Interviewer: The target is a FeoA domain protein from the Terrabacteria group: MPLSMVSEGSEVEVARITGKTETRKHLENLGFVQGAKVKVLSEVNGDLIVVVKGVRVAIGKDMANKIMI

The starting antibody, numbered sequentially along each chain, is: VH: QVQLLESGGKLVKPGGSLRLSCAASGFTLSKDPMIWIRQAPGKGLEWISYINSDGNKLIYADSLMGRFTISRDNAKNSLYLQMNSLRTEDTAVYYCARDAYRPFSPGIYILTIEHWGQGTLVTVSS VL: DIVMTQSPLSLPVTPGEPASISCRSSQSLSSDYRGSSLEWYLQKPGQSPQLLIYLASKRLSGVPDRFSGSGSGTDFTLKISRVEAEDAGVYYCMQSRDFISTFGGGTKVEIK

In silico complex, binder last:
């Protein structure tokens, strides 16, 4: 399922990244790689605040939809 | 220019209640998470409460023991902290702060506590 | 909670000399190609804190380049290459890895 569907307070593991090659490489460079742990801190309508690779980031719904759990 | 201004700090007796306000200007409050941070006289900084942009996610430091309530009124561009059952150890300058979005990459932002108000002093003493 | 430990507690400095402030976290703040979830603040006398450094090493716009942050994992350092009188105040590190951020105890930099 996409990361945008994950509930607040959950820790999940990235399965894969979808979308165009440039988008996929971009997300992988940010730390969204297969096996990476992602902690969802807050969620509003699919926009997420998460911790990945020790960085707290906000990710928009469209970008979170490309990160498969 | 971004400004945050706290108000409502005063002397109260232990067991009392007090409501702090934080008025925001130079930005739209409804788009940003907001935080209360306090500093006891001569002491360090303590994060105490958070509210997300919609107001439906509220977080508190365990040290508050459920005695405080954060809220926001986005129509008035204002943040509030209701403090109940006040104790002498709650004596501090109370700051409101903006957890500001900083662009990092396409569709990705990092959050930093960049903008702080000037603080309002709460003294809890008999 | 992640405990942040700063040293020294007080740092008297002669103007023009370098200063170095240490911050240690009880848990890794992770270091990767994006940096670590560690911020540095300065609180000048009578003022609210101001952000200097984020992601352990990135200077906020308008912060002089004499300030630099470094470190990874659990050990972090703020350096001031040449201290000026306006640099006096209390420096705090803060972790932003967890939702509940925690601050170090502070380092008071005094100009002598």
């Amino acid at each position: 399922m996409p990361l945008s569907m994950v509930s607040e307070g959950s820790e999940v593991e990235v399965a894969r990244i979808t979308g165009k090659t440039e988008t996929r490489k971009h997300l992988e460079n940010l730390g969204f790689v297969q096996g990476a742990k992602v902690k969802v801190l807050s969620e509003v309508n699919g926009d997420l605040i998460v911790v990945v690779k020790g960085v707290r980031v906000a990710i928009g719904k469209d970008m979170a939809n490309k990160i498969m759990i | 220019q971004v400004q945050l201004l706290e108000s409502g700090g005063k002397l109260v007796k232990p067991g009392g209640s007090l409501r702090l306000s934080c008025a925001a200007s130079g930005f739209t409050l409804s788009k940003d998470p907001m935080i209360w941070i306090r500093q006891a006289p001569g002491k360090g900084l303590e994060w105490i409460s958070y509210i997300n942009s919609d107001g439906n996610k509220l977080i508190y430091a365990d040290s508050l023991m459920g005695r405080f309530t954060i809220s926001r009124d986005n129509a008035k561009n204002s943040l509030y902290l209701q403090m109940n059952s006040l104790r002498t150890e709650d004596t501090a300058v109370y700051y409101c702060a903006r957890d500001a979005y900083r662009p990092f990459s396409p569709g990705i932002y990092i959050l930093t506590i960049e903008h702080w108000g000037q603080g309002t002093l709460v003294t809890v003493s008999s | 909670d992640i405990v942040m430990t700063q040293s020294p507690l007080s740092l008297p400095v002669t103007p023009g000399e370098p200063a170095s402030i240490s911050c240690r976290s009880s848990q890794s703040l992770s270091s990767d190609y994006r940096g670590s979830s560690l911020e540095w603040y300065l609180q000048k006398p009578g003022q609210s804190p101001q952000l200097l450094i984020y992601l352990a090493s990135k200077r906020l716009s308008g912060v002089p380049d004499r300030f630099s942050g470094s470190g990874s994992g659990t050990d972090f350092t703020l350096k001031i290459s040449r201290v000026e009188a306006e640099d006096a105040g209390v420096y705090y590190c803060m972790q932003s890895r967890d939702f509940i951020s925690t601050f170090g105890g502070g380092t008071k930099v005094e100009i002598k």

Designer: All structures here are modeled, so every binding effect is a prediction, not a measurement.

Interviewer: Heavy-chain Ile108 packs against target Leu30, Val57 and Ile59. What does I108T do?

Designer: It is predicted to impair binding. No reliable pose emerges, but smaller, polar threonine probably suits that hydrophobic patch poorly.

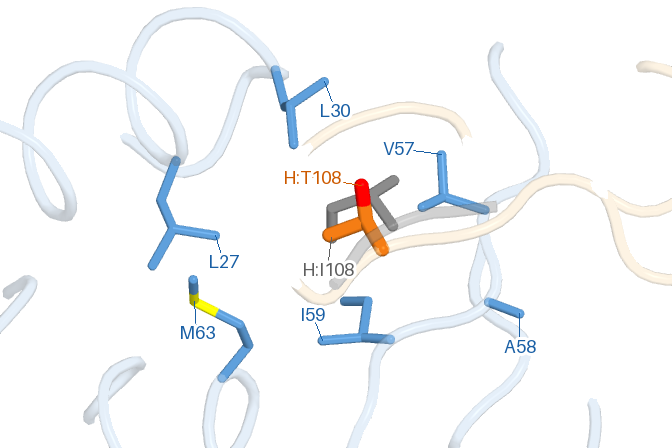
Heavy-chain I108T near target Leu30, Val57 and Ile59, with the old side chain gray, the new orange and target residues blue. Here and below, any dashes link polar atoms that lie close in one sampled model; the discussion ignores those that don't recur across predictions.

Interviewer: What about heavy-chain D54I with light-chain D32E and S37Y? The old residues respectively graze target Val44, form a salt bridge with Lys53 and hydrogen-bond to Gly54's backbone.

Designer: This mutant ranks lower. Its pose is uncertain, so contacts cannot explain why.

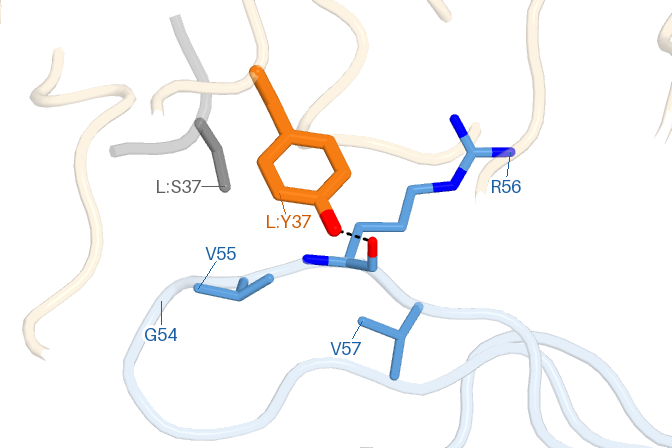
Light-chain S37Y near target Gly54, Val55 and Arg56.

Interviewer: Heavy-chain Asp99 pairs with target Arg56, while heavy-chain Phe104 and light-chain Tyr33 contact target Leu30, the tyrosine also touching Asn29. Suppose they become D99A, F104Y and Y33R?

Designer: The combination is predicted to be deleterious, again without a trustworthy pose. Alanine cannot keep the salt bridge, which may contribute.

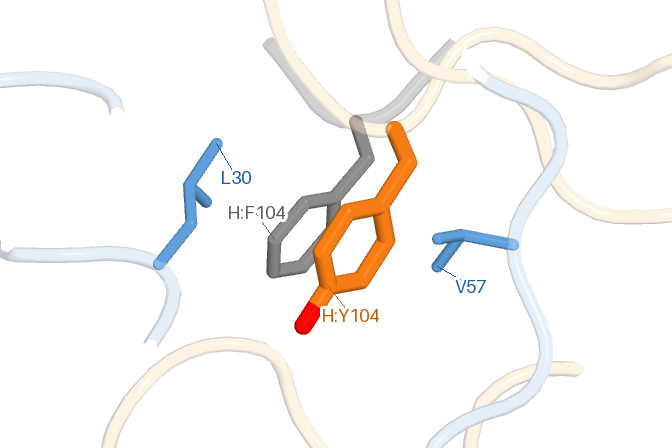
Heavy-chain F104Y near target Leu30 and Val57.

Interviewer: And light-chain Y33H with R34F? Tyr33 touches target Asn29 and Leu30; Arg34 lies against target Leu30 and Val55 and hydrogen-bonds to Val52's backbone.

Designer: They are predicted to improve binding greatly, and this mutant becomes the reference. Histidine hydrogen-bonds to target Asn29's backbone and contacts Leu30, Gly31 and Lys53. Phenylalanine packs against target Leu30, Val52, Val55 and Val57, a nonpolar surface that plausibly prefers a ring to a charge, though neither substitution is isolated. Light-chain Asp32 loses its salt bridge.

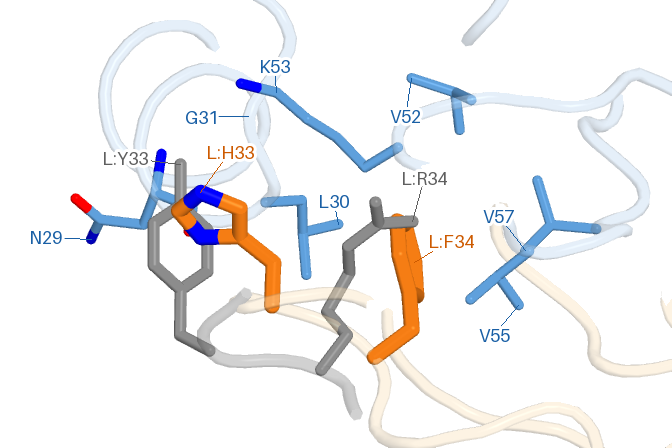
Light-chain Y33H and R34F near target Asn29, Leu30, Val52 and Val55.

Interviewer: Light-chain Asp32 now has no steady target contact. What happens with D32G?

Designer: It is predicted to stabilize the complex, giving a new reference. Glycine makes no steady contact either, and other contacts shift both ways. Any benefit is probably indirect, perhaps from loop flexibility or shedding an unpaired charge.

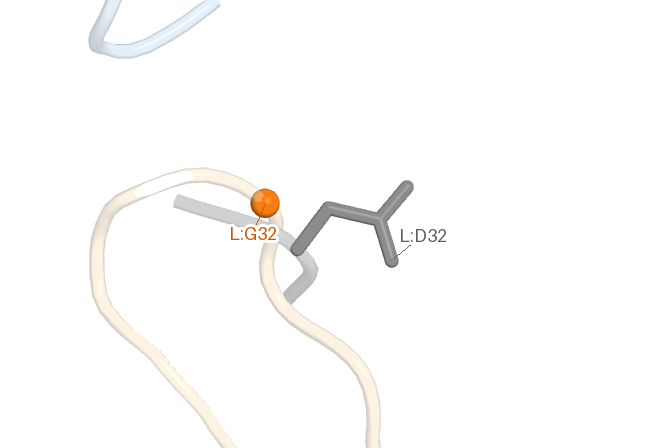
Light-chain D32G, with no target residue close enough to draw.

Interviewer: Heavy-chain Asp99 pairs with target Arg56, and heavy-chain Tyr101 rests on target Ala58. How do D99N and Y101P fare?

Designer: The mutant is predicted to bind much worse. Asparagine only brushes the arginine, and proline has no lasting contact. Losing the charge pair probably costs, and proline may also distort the loop.

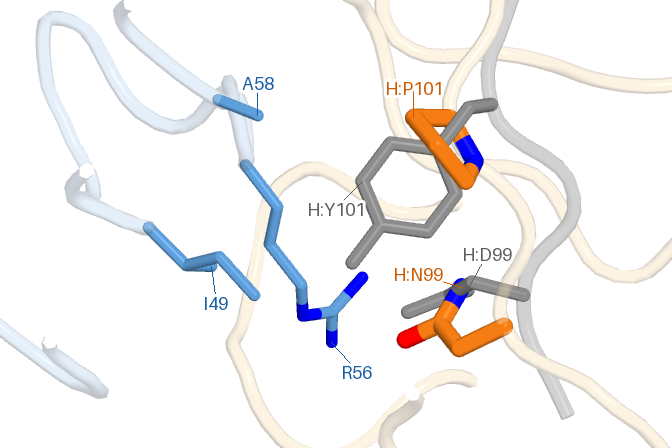
Heavy-chain D99N and Y101P near target Ile49, Arg56 and Ala58.

Interviewer: Consider heavy-chain L29F, P33Q and I108T. Leu29 has no steady contact, Pro33 skims target Ser42 and Ile49, and Ile108 sits on target Leu30, Val57 and Ile59.

Designer: That ranks far lower. Phenylalanine finds no steady partner, glutamine packs on target Ile49, and threonine retains only Leu30. Reduced hydrophobic packing is a likely cause, since I108T alone also ranks lower.

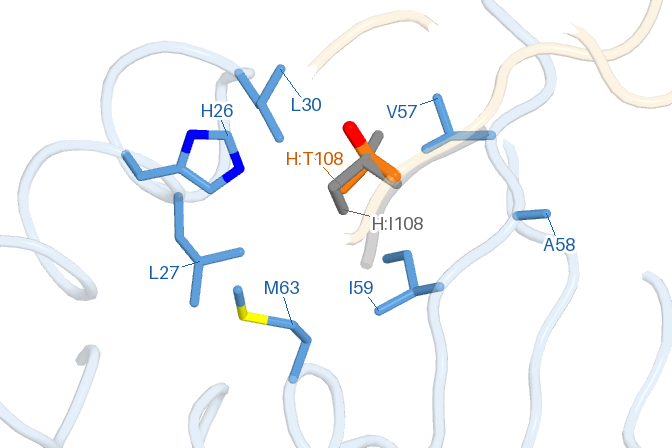
Heavy-chain I108T near target Leu27, Leu30, Val57 and Ile59.

Interviewer: What of heavy-chain P33Q and N56Q with light-chain R97P? Pro33 skims target Ser42 and Ile49, Asn56 grazes target Glu8, and Arg97 contacts target Gly54.

Designer: Together they are predicted to be beneficial and are carried into the reference. Heavy-chain Gln33 packs on target Ile49, heavy-chain Gln56 makes no steady contact, and light-chain Pro97 lightly touches target Val51, Gly54 and Arg56. Heavy-chain Asp54 also escapes an unfavorable approach to target Glu8. Removing a positive charge near target Arg56 may help, but the credit cannot be divided.

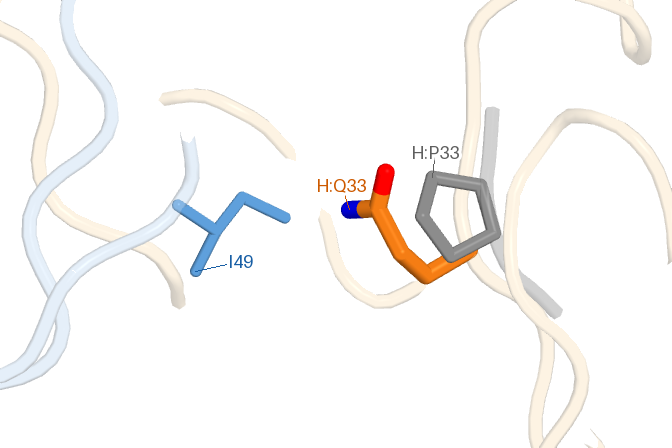
Heavy-chain P33Q near target Ile49, with the old binder overlaid on the new pose.

Interviewer: Heavy-chain Tyr101 rests on target Ala58, heavy-chain Gly107 brushes target Ala58 through Gly60 and Met63, and light-chain Ser31 grazes target Lys53. What about Y101M, G107M and S31W?

Designer: They are predicted to destabilize the complex considerably. Heavy-chain Met101 keeps the Ala58 contact, heavy-chain Met107 engages target Gly60 and Asp62, and the tryptophan reaches target Leu30, Lys53, Val55 and Val57. It may crowd its neighbors, since light-chain His33 loses target Leu30 and light-chain Phe34 loses target Val55.

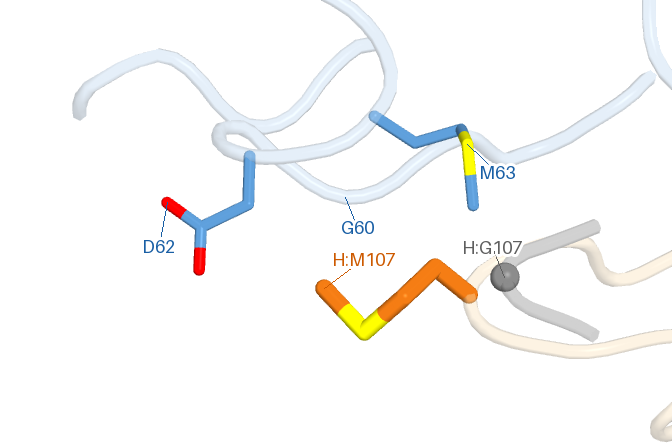
Heavy-chain G107M near target Gly60, Asp62 and Met63.

Interviewer: And heavy-chain S105L with light-chain H33D and P97L? Ser105 hydrogen-bonds to target His26, His33 contacts target Leu30 and Gly31, and Pro97 skims target Val51, Gly54 and Arg56.

Designer: This mutant ranks much lower. The leucines pack on target His26 and Gly54 respectively, while aspartate holds no contact. The new packing probably cannot repay the lost hydrogen bond and ring contacts.

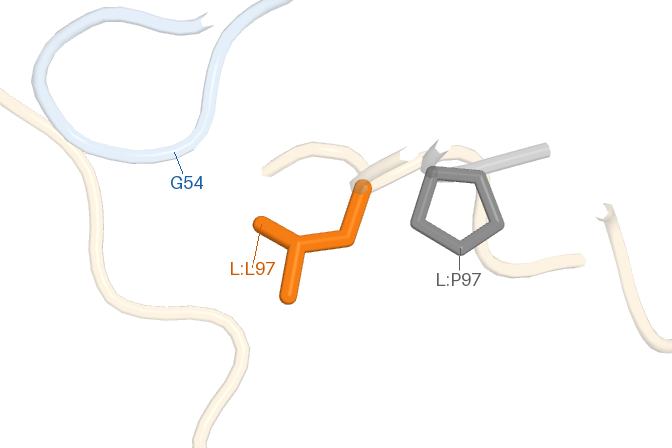
Light-chain P97L near target Gly54.

Interviewer: Heavy-chain Lys57 forms a salt bridge with target Glu8. What does K57Q do?

Designer: It is predicted to impair binding. Glutamine merely grazes target Glu8, Gly9 and Leu41, and heavy-chain Asp54 ends up near that glutamate. The lysine's positive charge seems useful between these acids.

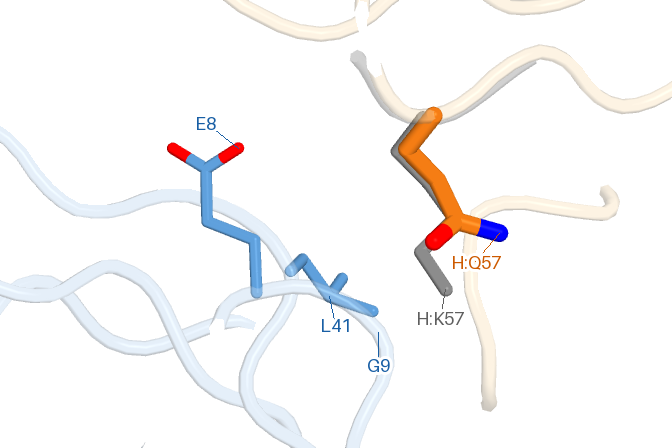
Heavy-chain K57Q near target Glu8, Gly9 and Leu41, with the old binder overlaid on the new pose.

Interviewer: How about heavy-chain Q33F, N52Y and P106L? Gln33 contacts target Ile49, Asn52 hydrogen-bonds to target Ser42, and Pro106 brushes target His26 and Met63.

Designer: The mutant is predicted to bind worse. Both rings reach target Val44, and leucine packs on target Met63 while its backbone bonds to His26. The hydrogen bond to target Ser42 disappears, which may outweigh those gains.

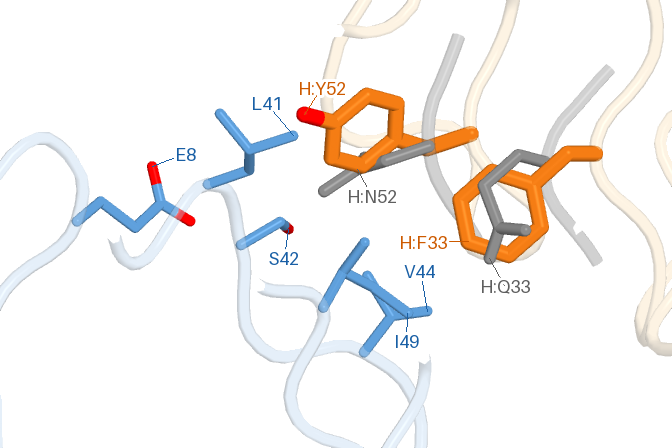
Heavy-chain N52Y and Q33F near target Ser42, Val44 and Ile49.

Interviewer: Heavy-chain Tyr50 grazes target Ile49, and heavy-chain Leu111 packs on target Ile49 and Arg56. What follows from Y50V and L111I?

Designer: They are predicted to be strongly deleterious. Isoleucine keeps both contacts and adds target Ala58, but valine makes none, and heavy-chain Gln33 loses target Ile49. Perhaps the tyrosine supports its neighbors; direct contacts explain little.

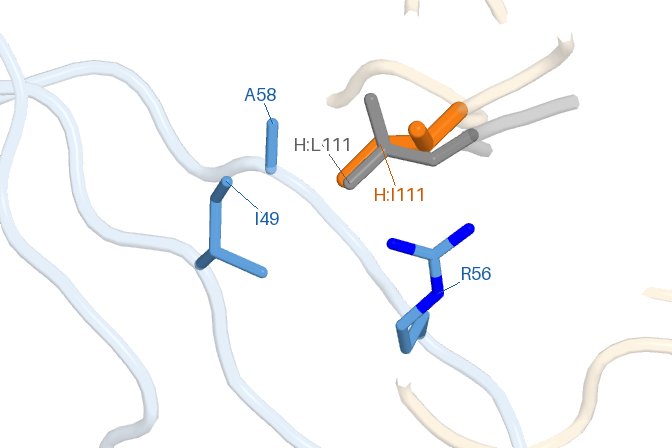
Heavy-chain L111I near target Ile49, Arg56 and Ala58.

Interviewer: And heavy-chain F104R with G107V? Phe104 lies on target Leu30, and Gly107 brushes the surface around target Gly60.

Designer: That ranks far lower. Arginine still touches target Leu30, while valine makes a backbone hydrogen bond with target Gly60 and packs on Met63. A charge beside leucine, or a strained loop without glycine, could be responsible.

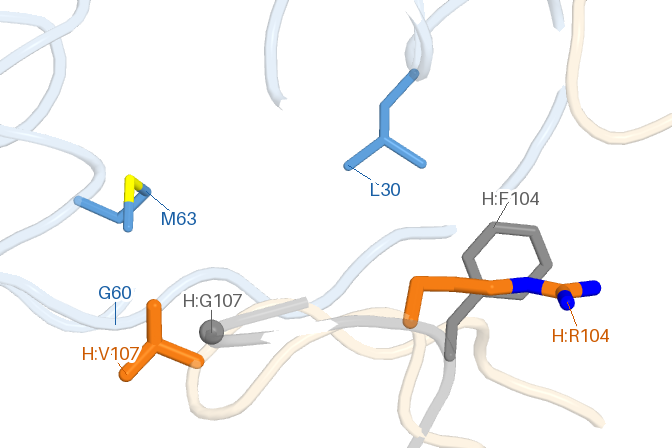
Heavy-chain G107V and F104R near target Leu30, Gly60 and Met63.

Interviewer: Heavy-chain Asp99 pairs with target Arg56, and light-chain Ser37 skims target Gly54 and Val55. What about D99W and S37W?

Designer: They are predicted to impair binding severely. Both tryptophans pack on target Arg56, the light-chain one also on Val55. Bulk apparently cannot replace the salt bridge, and several neighboring light-chain contacts vanish.

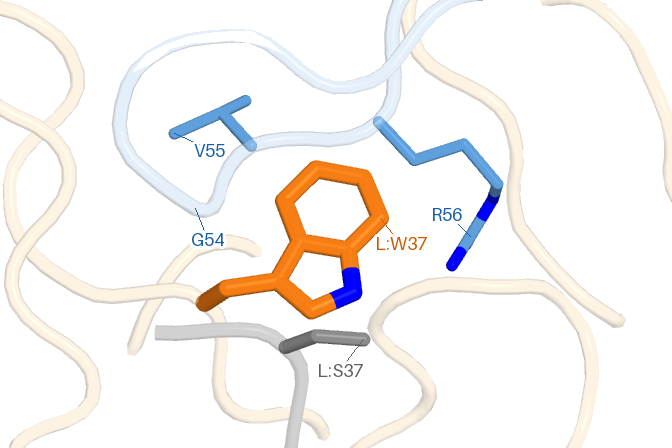
Light-chain S37W near target Gly54, Val55 and Arg56.

Interviewer: Take heavy-chain D99E with light-chain F34R and A56V. Asp99 pairs with target Arg56, Phe34 covers target Leu30, Val52, Val55 and Val57, and Ala56 has no steady contact.

Designer: This mutant is predicted to bind worse. Glutamate preserves the salt bridge and valine stays out of contact, but the restored arginine only grazes target Asn29. Uncovering the hydrophobic patch is the likeliest cost.

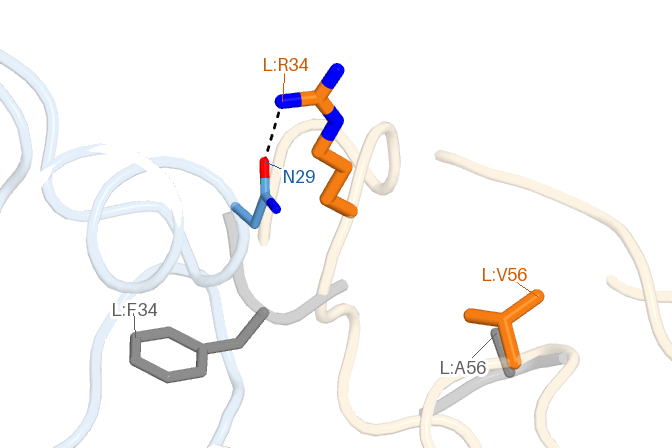
Light-chain F34R and A56V with target Asn29, the old binder overlaid on the new pose.

Interviewer: Which design ranks highest overall?

Designer: The reference carrying heavy-chain P33Q and N56Q and light-chain D32G, Y33H, R34F and R97P. It is predicted to bind far better than the start, with a confidently modeled interface: VH: QVQLLESGGKLVKPGGSLRLSCAASGFTLSKDQMIWIRQAPGKGLEWISYINSDGQKLIYADSLMGRFTISRDNAKNSLYLQMNSLRTEDTAVYYCARDAYRPFSPGIYILTIEHWGQGTLVTVSS VL: DIVMTQSPLSLPVTPGEPASISCRSSQSLSSGHFGSSLEWYLQKPGQSPQLLIYLASKRLSGVPDRFSGSGSGTDFTLKISRVEAEDAGVYYCMQSPDFISTFGGGTKVEIK

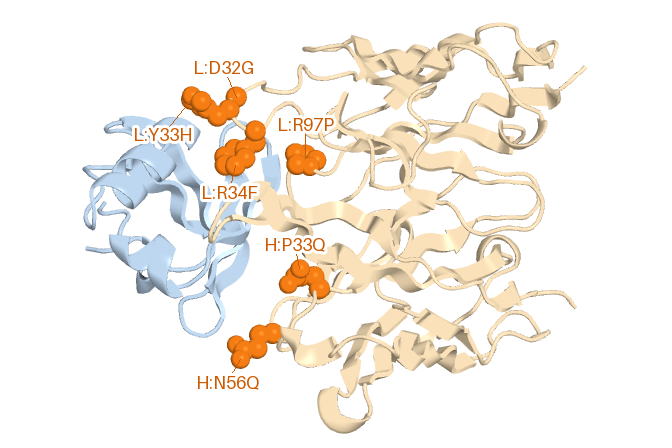
The final complex, with the target pale blue, the binder pale orange and substituted side chains as orange spheres.

Interviewer: What does this target want from a binder?

Designer: The predictions favor hydrophobic side chains over target Leu30, Val52, Val55, Val57 and Ile59, supplied by light-chain Phe34 and heavy-chain Phe104 and Ile108, with light-chain His33 alongside. They favor opposite charges facing target Glu8 and Arg56, from heavy-chain Lys57 and Asp99. Small polar heavy-chain Asn52 and Ser105 hydrogen-bond to target Ser42 and His26, while heavy-chain Gln33 and Leu111 cover target Ile49. Glycine suits light-chain position 32.

Avoid polar or charged replacements on the hydrophobic patch, neutralizing either salt bridge, and adding bulk just to gain contacts. Support is clearest for heavy-chain Ile108 and Lys57 and light-chain Gly32, where single substitutions isolate the effect; the rest is inferred from combinations.